Predicted effects of mutations in a nanobody directed at an archaeal DNA lyase

The target was a DNA lyase from Archaea, or possibly one domain of it. Its binding site lay mostly on helices and adjoining loops, where leucines and a tyrosine sat among charged side chains. The binder was a 126-residue nanobody. All structures and outcomes were model predictions, and experiments might show otherwise.

Target sequence: MSVDSLRCSEVVDTIKRRLREFERLGKYGKTTFDFRPFLDLKIKATIETELAFCISTANSSALSGLKFQKYLEDLSLNELSVGELERLLRKARVRFASRKAEYIKVAIDKFEIVERALKLDDFGARRELLKLKGLGMKESSHFLRNIGRKNLAIVDRHVLRWLDRRGYNFRLPRDYTKAEDVLRRIAKEKSLTLSELDLMIWFEMTRKISK

Starting nanobody: EVQLVESGGGLVQPGGSLRLSCAASGRTSSLDTMAWFRQAPGQEREFVAGIILDAPITLYADSVRGRFTNSRDNSKNTLYLQMNSLRAEDTAVYYCAAVDPEEFYSFKDEEEYNYWGQGTLVTVSS

Predicted complex (target, then binder):
Amino acid sequence: MSVDSLRCSEVVDTIKRRLREFERLGKYGKTTFDFRPFLDLKIKATIETELAFCISTANSSALSGLKFQKYLEDLSLNELSVGELERLLRKARVRFASRKAEYIKVAIDKFEIVERALKLDDFGARRELLKLKGLGMKESSHFLRNIGRKNLAIVDRHVLRWLDRRGYNFRLPRDYTKAEDVLRRIAKEKSLTLSELDLMIWFEMTRKISK
Amino acid sequence: EVQLVESGGGLVQPGGSLRLSCAASGRTSSLDTMAWFRQAPGQEREFVAGIILDAPITLYADSVRGRFTNSRDNSKNTLYLQMNSLRAEDTAVYYCAAVDPEEFYSFKDEEEYNYWGQGTLVTVSS
Repeated sequence: MSVDSLRCSEVVDTIKRRLREFERLGKYGKTTFDFRPFLDLKIKATIETELAFCISTANSSALSGLKFQKYLEDLSLNELSVGELERLLRKARVRFASRKAEYIKVAIDKFEIVERALKLDDFGARRELLKLKGLGMKESSHFLRNIGRKNLAIVDRHVLRWLDRRGYNFRLPRDYTKAEDVLRRIAKEKSLTLSELDLMIWFEMTRKISK
Repeated sequence: EVQLVESGGGLVQPGGSLRLSCAASGRTSSLDTMAWFRQAPGQEREFVAGIILDAPITLYADSVRGRFTNSRDNSKNTLYLQMNSLRAEDTAVYYCAAVDPEEFYSFKDEEEYNYWGQGTLVTVSS
């Protein structure tokens, strides 16, 4: 399959912009995500609000997570109570808002775990983040990719369906690393990073480039 | 069809206090956020304070945090701005604003706000 069948100038430019936005977040601790042309939306993010976004996406839509993060843009996340977080999550239509508000508050209160993780390589960083409730393999990999890490797969329902079409029938969470290894081989064959492959799979499956 | 009417402006000495009111009428049940903006002579309009109505969460510009308090009555139809420890740089026309939003919006960006009052002048002068 040619990678060129999935590209037009606008899609390629958008993927390149998103990757630069991820790297800026990791390097400078802040970025602006520009979701045009697929959504008329920009979001100013910090490492803290990106962590909150990734927690919010568990078993919930990416769109609800983006709405929640947009609210955080103008607020001081570390000053919000659990009750205030829960109400913002519900306003954004994020599923399981009560539990996620607790997870986000704890993750922000214990942010030294994140700071330690950021000093480690990709696999070590993911292992450290698993100590936080609300961050499983997918959420941890998602967060690390969104701050510029390149060697982790984000195995969600779209990626699983993409793999299934190619004869791979994985079940999560048991098969996460098996699915990731397959994706790493595919990325290598295509001369892509895992982060690049993920954005291309997501576009193929949804016709959108998100984060 | 929301109308906003500000009141409570006036002349006050530095260190003094004023309380601004914004009465909202019409189809107010759809409003998501109400806010105060101000415009000093020769300056761009700037965000002062806001309240996300259904949360509720109150937010402030850094320049007024600790001095100004945003609140509203039980009916949710009147927004108040209690301004304490006033300074000369607080001199401005103060506007009440409200938004019935698109799906995504920024609370502090004046371009997001659908409804505006006519403004009330606050002068802080020694």

Residues are numbered sequentially along each chain, not by an antibody scheme. In the starting model, the nanobody's CDR1 and CDR2 loops faced target L75, E84, R87, L88 and K91, while CDR3 reached target L41 and the stretch from L63 to D74. Every mutation was in the nanobody, and each step was built on the best design so far and compared with it.

The first step was A55I/F107T. In CDR2, A55 made a backbone hydrogen bond to target R87; in CDR3, F107 rested against target Y71 and D74, with a backbone hydrogen bond to the latter. The variant was predicted to be a far weaker binder than the starting design. It could not be placed reliably on the target, and the loss could not be assigned to either mutation.

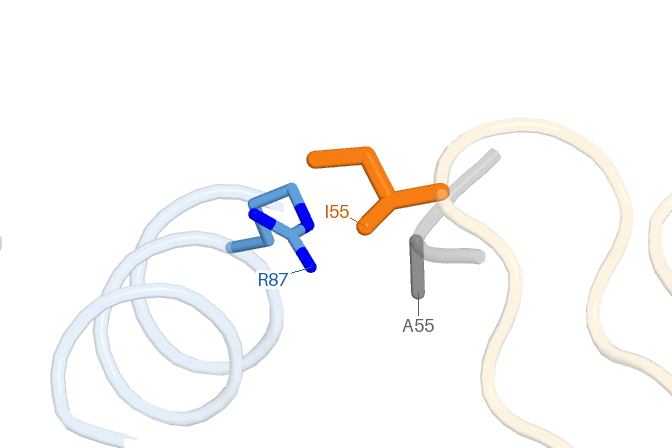
A55I near target R87, with the variant laid onto the earlier pose; the old side chain is gray, the new one orange and target residues blue. Each close-up shows one of several predicted models, with close polar atoms joined by dashes; only those that persist from model to model count as bonds in the text.

In P56E/S106N, the CDR2 proline had grazed target E84 and R87, and the CDR3 serine had hydrogen-bonded to target D74. With these applied, predicted binding fell steeply, and no dependable pose emerged. A carboxylate near E84 may have been repelled, or the longer asparagine may have fitted the serine's place poorly.

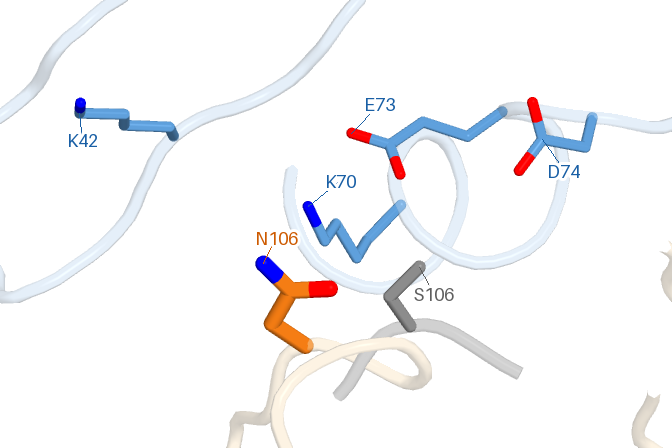
S106N with target K42, K70, E73 and D74.

A55I/V99L/F107I changed the alanine bonded to target R87, a CDR3 valine without steady target contact, and the phenylalanine against target Y71 and D74. Much weaker binding was computed. The binding mode was uncertain, leaving no contacts to explain the result.

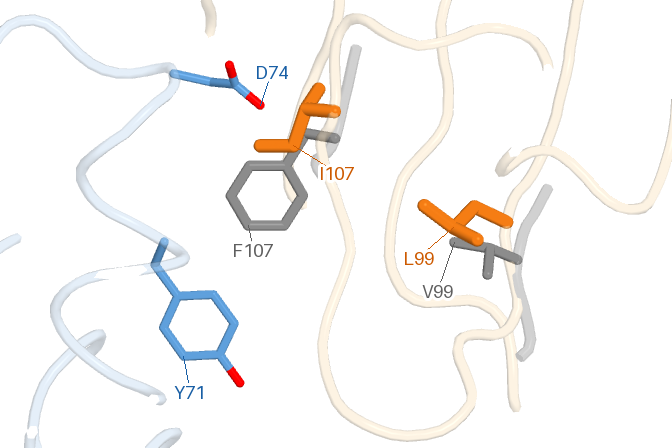
F107I and V99L with target Y71 and D74.

E103M/F107I replaced a CDR3 glutamate lying against target K67, together with the same phenylalanine. The modelled interface was far better than the starting one, and this became the best design so far. M103 lay against target L63, and I107 kept its contact and backbone bond with target D74. Binder D32 and I52 now reached target Y71, and binder L53 gained a backbone bond to K91, although binder D54 lost its salt bridge and K108 its hold on D74. Methionine plausibly suited the leucine surface better than a carboxylate did. Since F107I also appeared in the preceding step, its value evidently depended on the accompanying mutations.

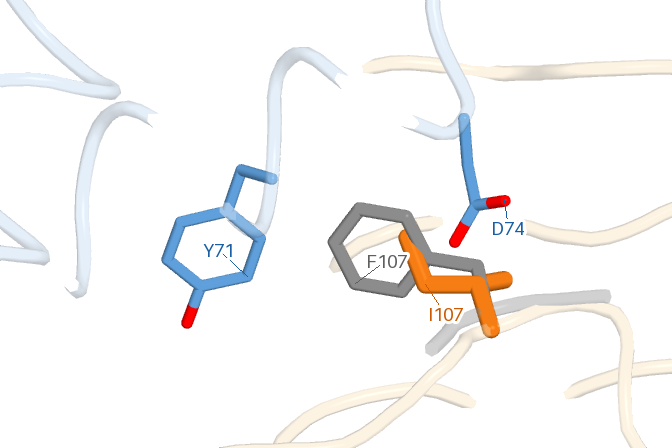
F107I with target Y71 and D74.

P56G/V99L altered the proline at the edge of target E84 and R87 and the non-contacting valine. With both in place, predicted binding was weaker than for the best design so far. Neither new residue touched the target steadily. Binder D54 regained its salt bridge to K91, but the new contacts of binder D32, I52 and L53 disappeared, suggesting an indirect effect on loop shape.

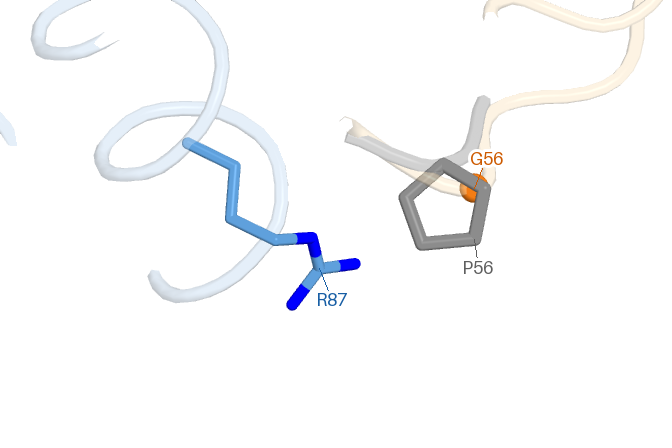
P56G near target R87.

L53E/P56E/Y105V changed the leucine whose backbone bonded to target K91, the same proline, and a CDR3 tyrosine against target Y71. Interaction with the target was predicted to be strongly disfavoured, and the model found no convincing arrangement. Valine probably could not cover Y71 as a ring did, and two more acids beside binder D54 may have added repulsion.

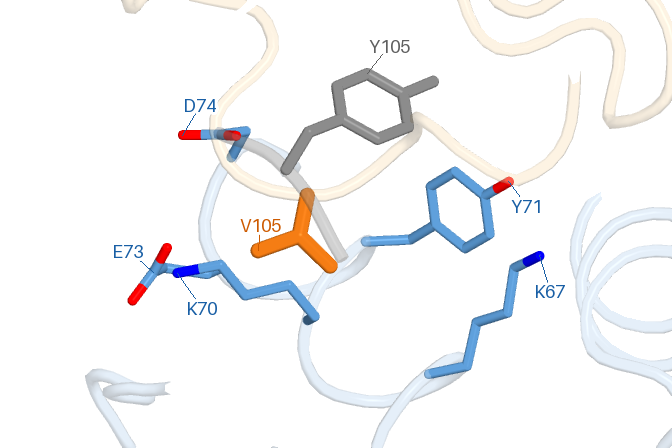
Y105V laid onto the earlier pose, with target K67, K70, Y71, E73 and D74.

A55I/E102K/D109N combined the change at the alanine bonded to target R87 with changes to two CDR3 acids that had no steady target contact. The variant was predicted to be a stronger binder and became the best design so far. I55 retained the backbone bond and nestled against target R87, L88 and K91, probably using the leucine and the hydrocarbon stems of the two basic residues. The backbones of K102 and M103 bonded to target K67, while N109 made no lasting contact. Binder D54 recovered its salt bridge to K91 as L53 lost its bond there. A55I had been in two much poorer variants, so the gain belonged to this combination.

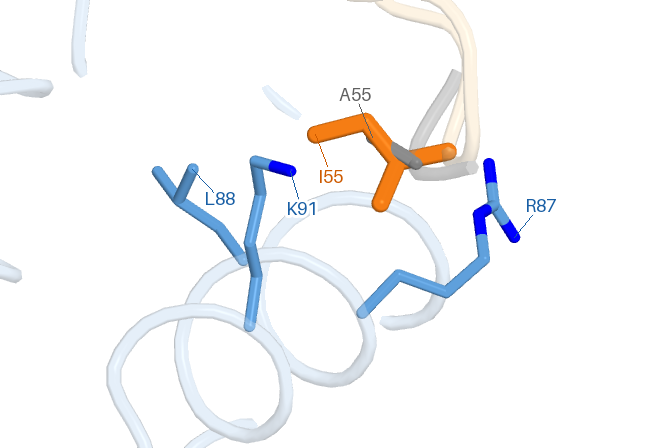
A55I with target R87, L88 and K91.

In D32S/I52K/I57Y, D32 of CDR1 had hydrogen-bonded to target Y71 and formed a salt bridge with K91. In CDR2, I52 had leaned on the same pair, and I57 on target L75, L80 and E84. Applying these mutations sharply lowered predicted binding and left the pose unresolved. Removing an acid and adding a lysine beside K91 was a likely electrostatic cost, and tyrosine may have crowded the leucines.

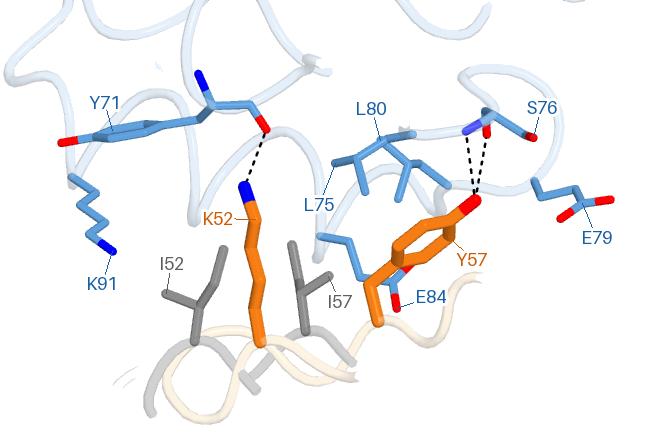
I57Y and I52K with target residues including Y71, L75, L80, E84 and K91.

D54L/S106Q/K108Y changed the aspartate paired with target K91, the serine then hydrogen-bonded to target K70, and a CDR3 lysine against target D74. Far weaker binding was computed, without a trustworthy complex. Two charges that complemented the target had been removed, which could account for this, as could the extra bulk at position 106.

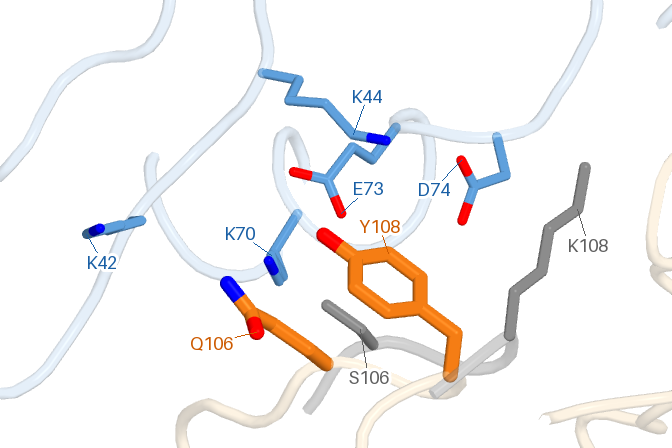
S106Q and K108Y with target K42, K44, K70, E73 and D74.

I52L/D54A/L59M altered three CDR2 residues: I52 against target Y71 and K91, D54 paired with K91, and L59 against target D74 and L75. The predicted interface was far worse than that of the best design so far. L52 reached only Y71, M59 reached only L75, and A54 had no stable partner. The loss of both side-chain contacts with K91, including the salt bridge, was a plausible cause.

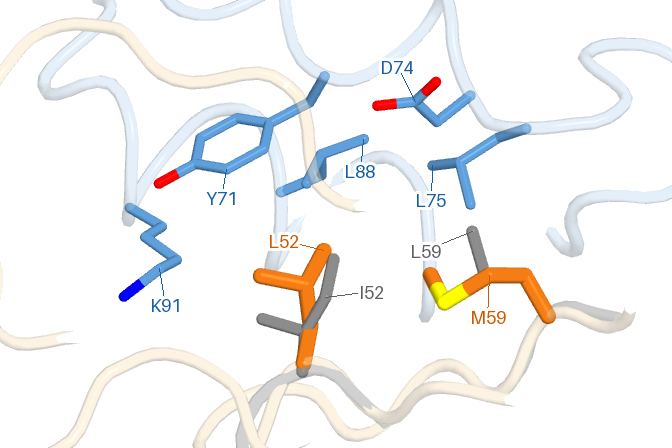
I52L and L59M with target Y71, D74, L75, L88 and K91.

P56F/I57L/Y105F changed the proline skimming target R87, the isoleucine on target L75, L80 and E84, and the tyrosine on target Y71. With these in place, predicted binding was about the same, and the mutations were not kept. F56 stayed peripheral, L57 touched only L75, and binder S106 gained a hydrogen bond to target E73. F105 still lay against Y71, suggesting that the ring mattered more than its hydroxyl.

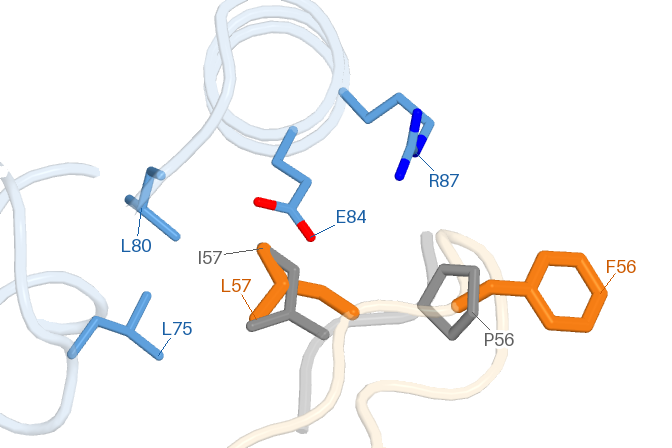
I57L and P56F with target L75, L80, E84 and R87.

In M103E/I107T/E111S, M103 had contacted target L63 and K67, I107 had lain against and bonded to target D74, and E111 of CDR3 had had no steady partner. Binding was predicted to be strongly disfavoured. The restored glutamate only brushed L63 and K67, and T107 kept just the backbone bond. Binder K108 gained hydrogen bonds to D74, but the bonds from binder D32 to Y71 and from K102 to K67 were lost, and D54 lay less closely against K91. Nonpolar side chains therefore seemed preferable at 103 and 107, though neither was tested alone.

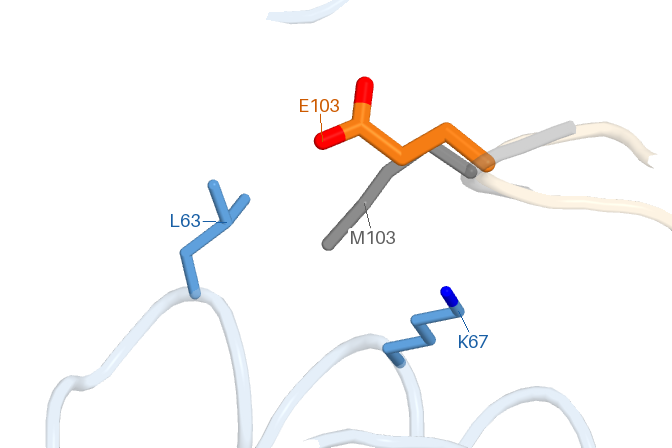
M103E with target L63 and K67.

I52T/F104N/S106P changed the isoleucine on target Y71 and K91, the serine bonded to K70, and CDR3 residue F104, which sat among target L41, L63, L66, K67 and K70. The variant was predicted to be a far weaker binder and had no well-defined pose. Asparagine was probably too small and polar for that leucine-lined patch, and proline could not make the serine's hydrogen bond.

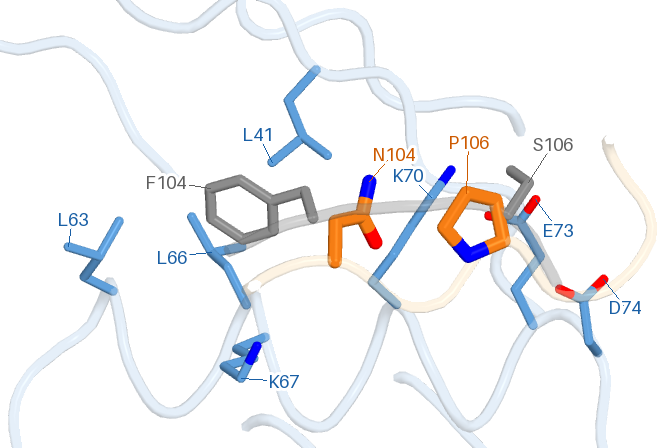
F104N and S106P laid onto the earlier pose, with target residues including L41, L63, L66, K67 and K70.

I52K/L59Y/I107R replaced aliphatic residues lying against target Y71 and K91, D74 and L75, and D74, respectively. Predicted binding dropped greatly, and the nanobody's placement was unreliable. Lysine at 52 may again have been repelled by K91, and any attraction between arginine and D74 was apparently not enough to compensate.

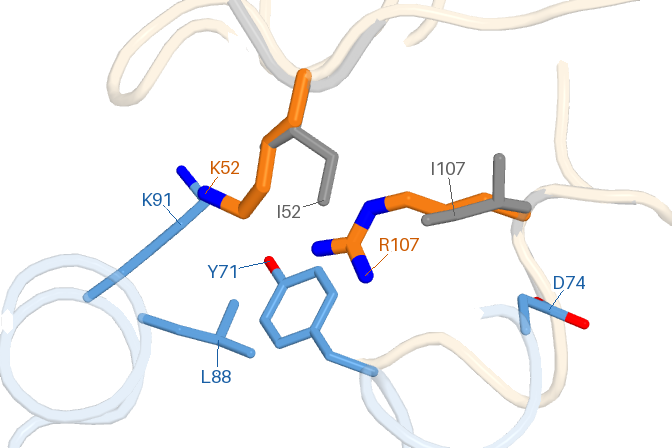
I107R and I52K laid onto the earlier pose, with target Y71, D74, L88 and K91.

P56G/L59T/E112D changed the proline near target R87, the leucine against target D74 and L75, and a CDR3 glutamate with no steady contact. Tighter binding was computed, making this the best design so far. T59 stayed against L75 and hydrogen-bonded to the backbone of D74, and binder K108 regained its backbone bond to D74. G56 and D112 had no lasting target contacts. Threonine, with both a methyl and a hydroxyl, appeared well matched to this partly polar spot, although its contribution was not isolated.

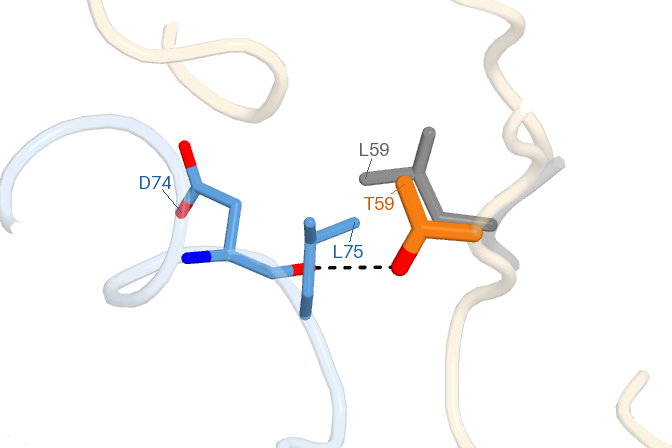
L59T with target D74 and L75.

In I55E/Y105W/K108Y, I55 had lain against target R87, L88 and K91, Y105 against target Y71, and K108 against target D74, to which its backbone also bonded. The modelled interface was far worse, and no pose could be trusted. Glutamate may have served the L88 surface poorly despite the nearby positive charges, tryptophan may have been too large, and the lysine beside D74 was again missing.

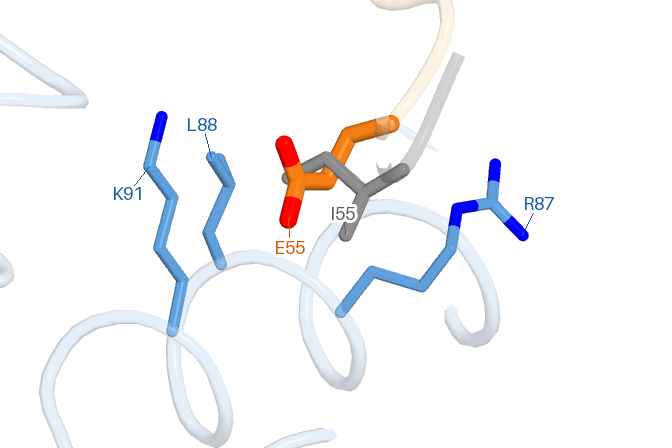
I55E with target R87, L88 and K91.

I57H/F104I changed the isoleucine then on target L75, E84 and L88 and the phenylalanine in the patch around target L63 and L66. With both in place, predicted binding was much weaker and the complex poorly determined. Histidine may have been too polar for the leucines, or isoleucine too small to replace the phenyl ring.

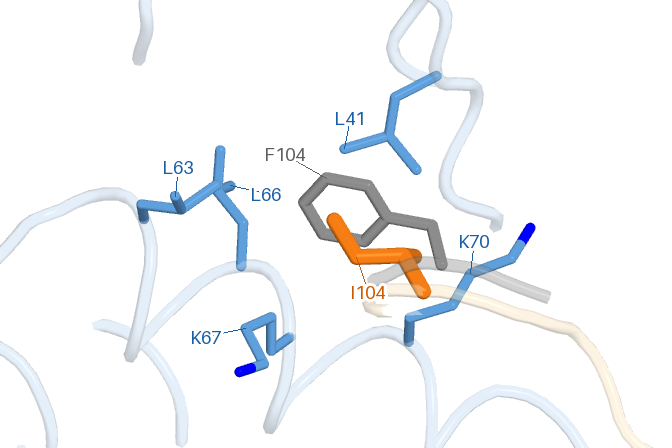
F104I with target L41, L63, L66, K67 and K70.

I55F/I57V/I107V altered the isoleucines against target R87, L88 and K91, against L75, E84 and L88, and against D74, respectively. Interaction was predicted to be strongly disfavoured, with no credible pose. All three positions remained nonpolar, so size and shape probably mattered as well.

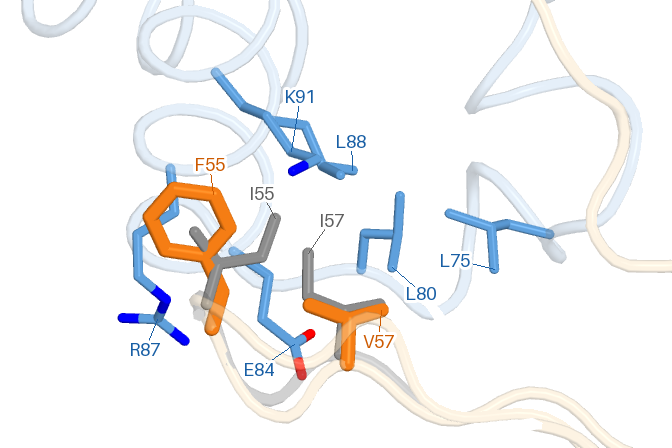
I57V and I55F with target L75, L80, E84, R87, L88 and K91.

The best design overall carried A55I/P56G/L59T/E102K/E103M/F107I/D109N/E112D. It was predicted to bind far better than the starting nanobody, and its interface was modelled with confidence.

Final nanobody: EVQLVESGGGLVQPGGSLRLSCAASGRTSSLDTMAWFRQAPGQEREFVAGIILDIGITTYADSVRGRFTNSRDNSKNTLYLQMNSLRAEDTAVYYCAAVDPKMFYSIKNEEDYNYWGQGTLVTVSS

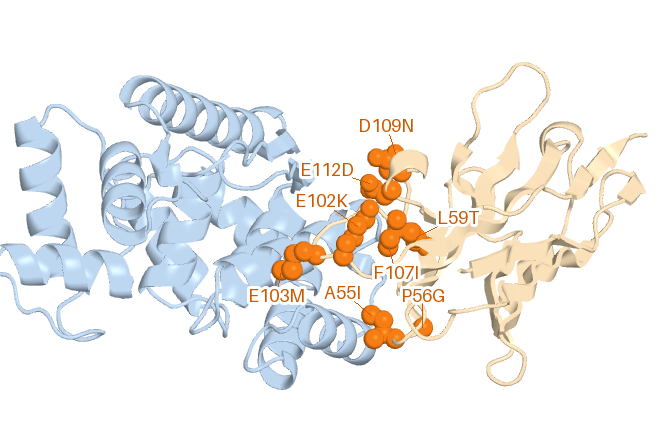
The final complex, with the target pale blue, the binder pale orange and side chains that differ from the start as orange spheres.

Because mutations always came in groups, the preferences of single positions remained inferences. The predictions favoured a binder that covered two nonpolar patches. At one, binder F104 and M103 supplied a phenyl ring and a flexible nonpolar chain to the surface formed by target L41, L63, L66 and the stems of K67 and K70. At the other, I55 and I57 supplied medium-sized aliphatic chains around target L75 and L88, with leucine apparently tolerated at 57. Between the patches, target Y71 was met by binder I52 and a tyrosine or phenylalanine at 105.

The favoured polar contacts were acids at binder 32 and 54 for target K91, and hydrogen bonds to target D74 from S106, T59 and the backbones of I107 and K108. Binder 102 and 103 bonded to target K67 through their backbones, and framework R65 paired with target E79. The predictions argued against lysine at 52, glutamate at 56, loss of the acids beside K91, polar residues on the leucine patches, smaller side chains at 104 or 105, and replacement of S106 or K108.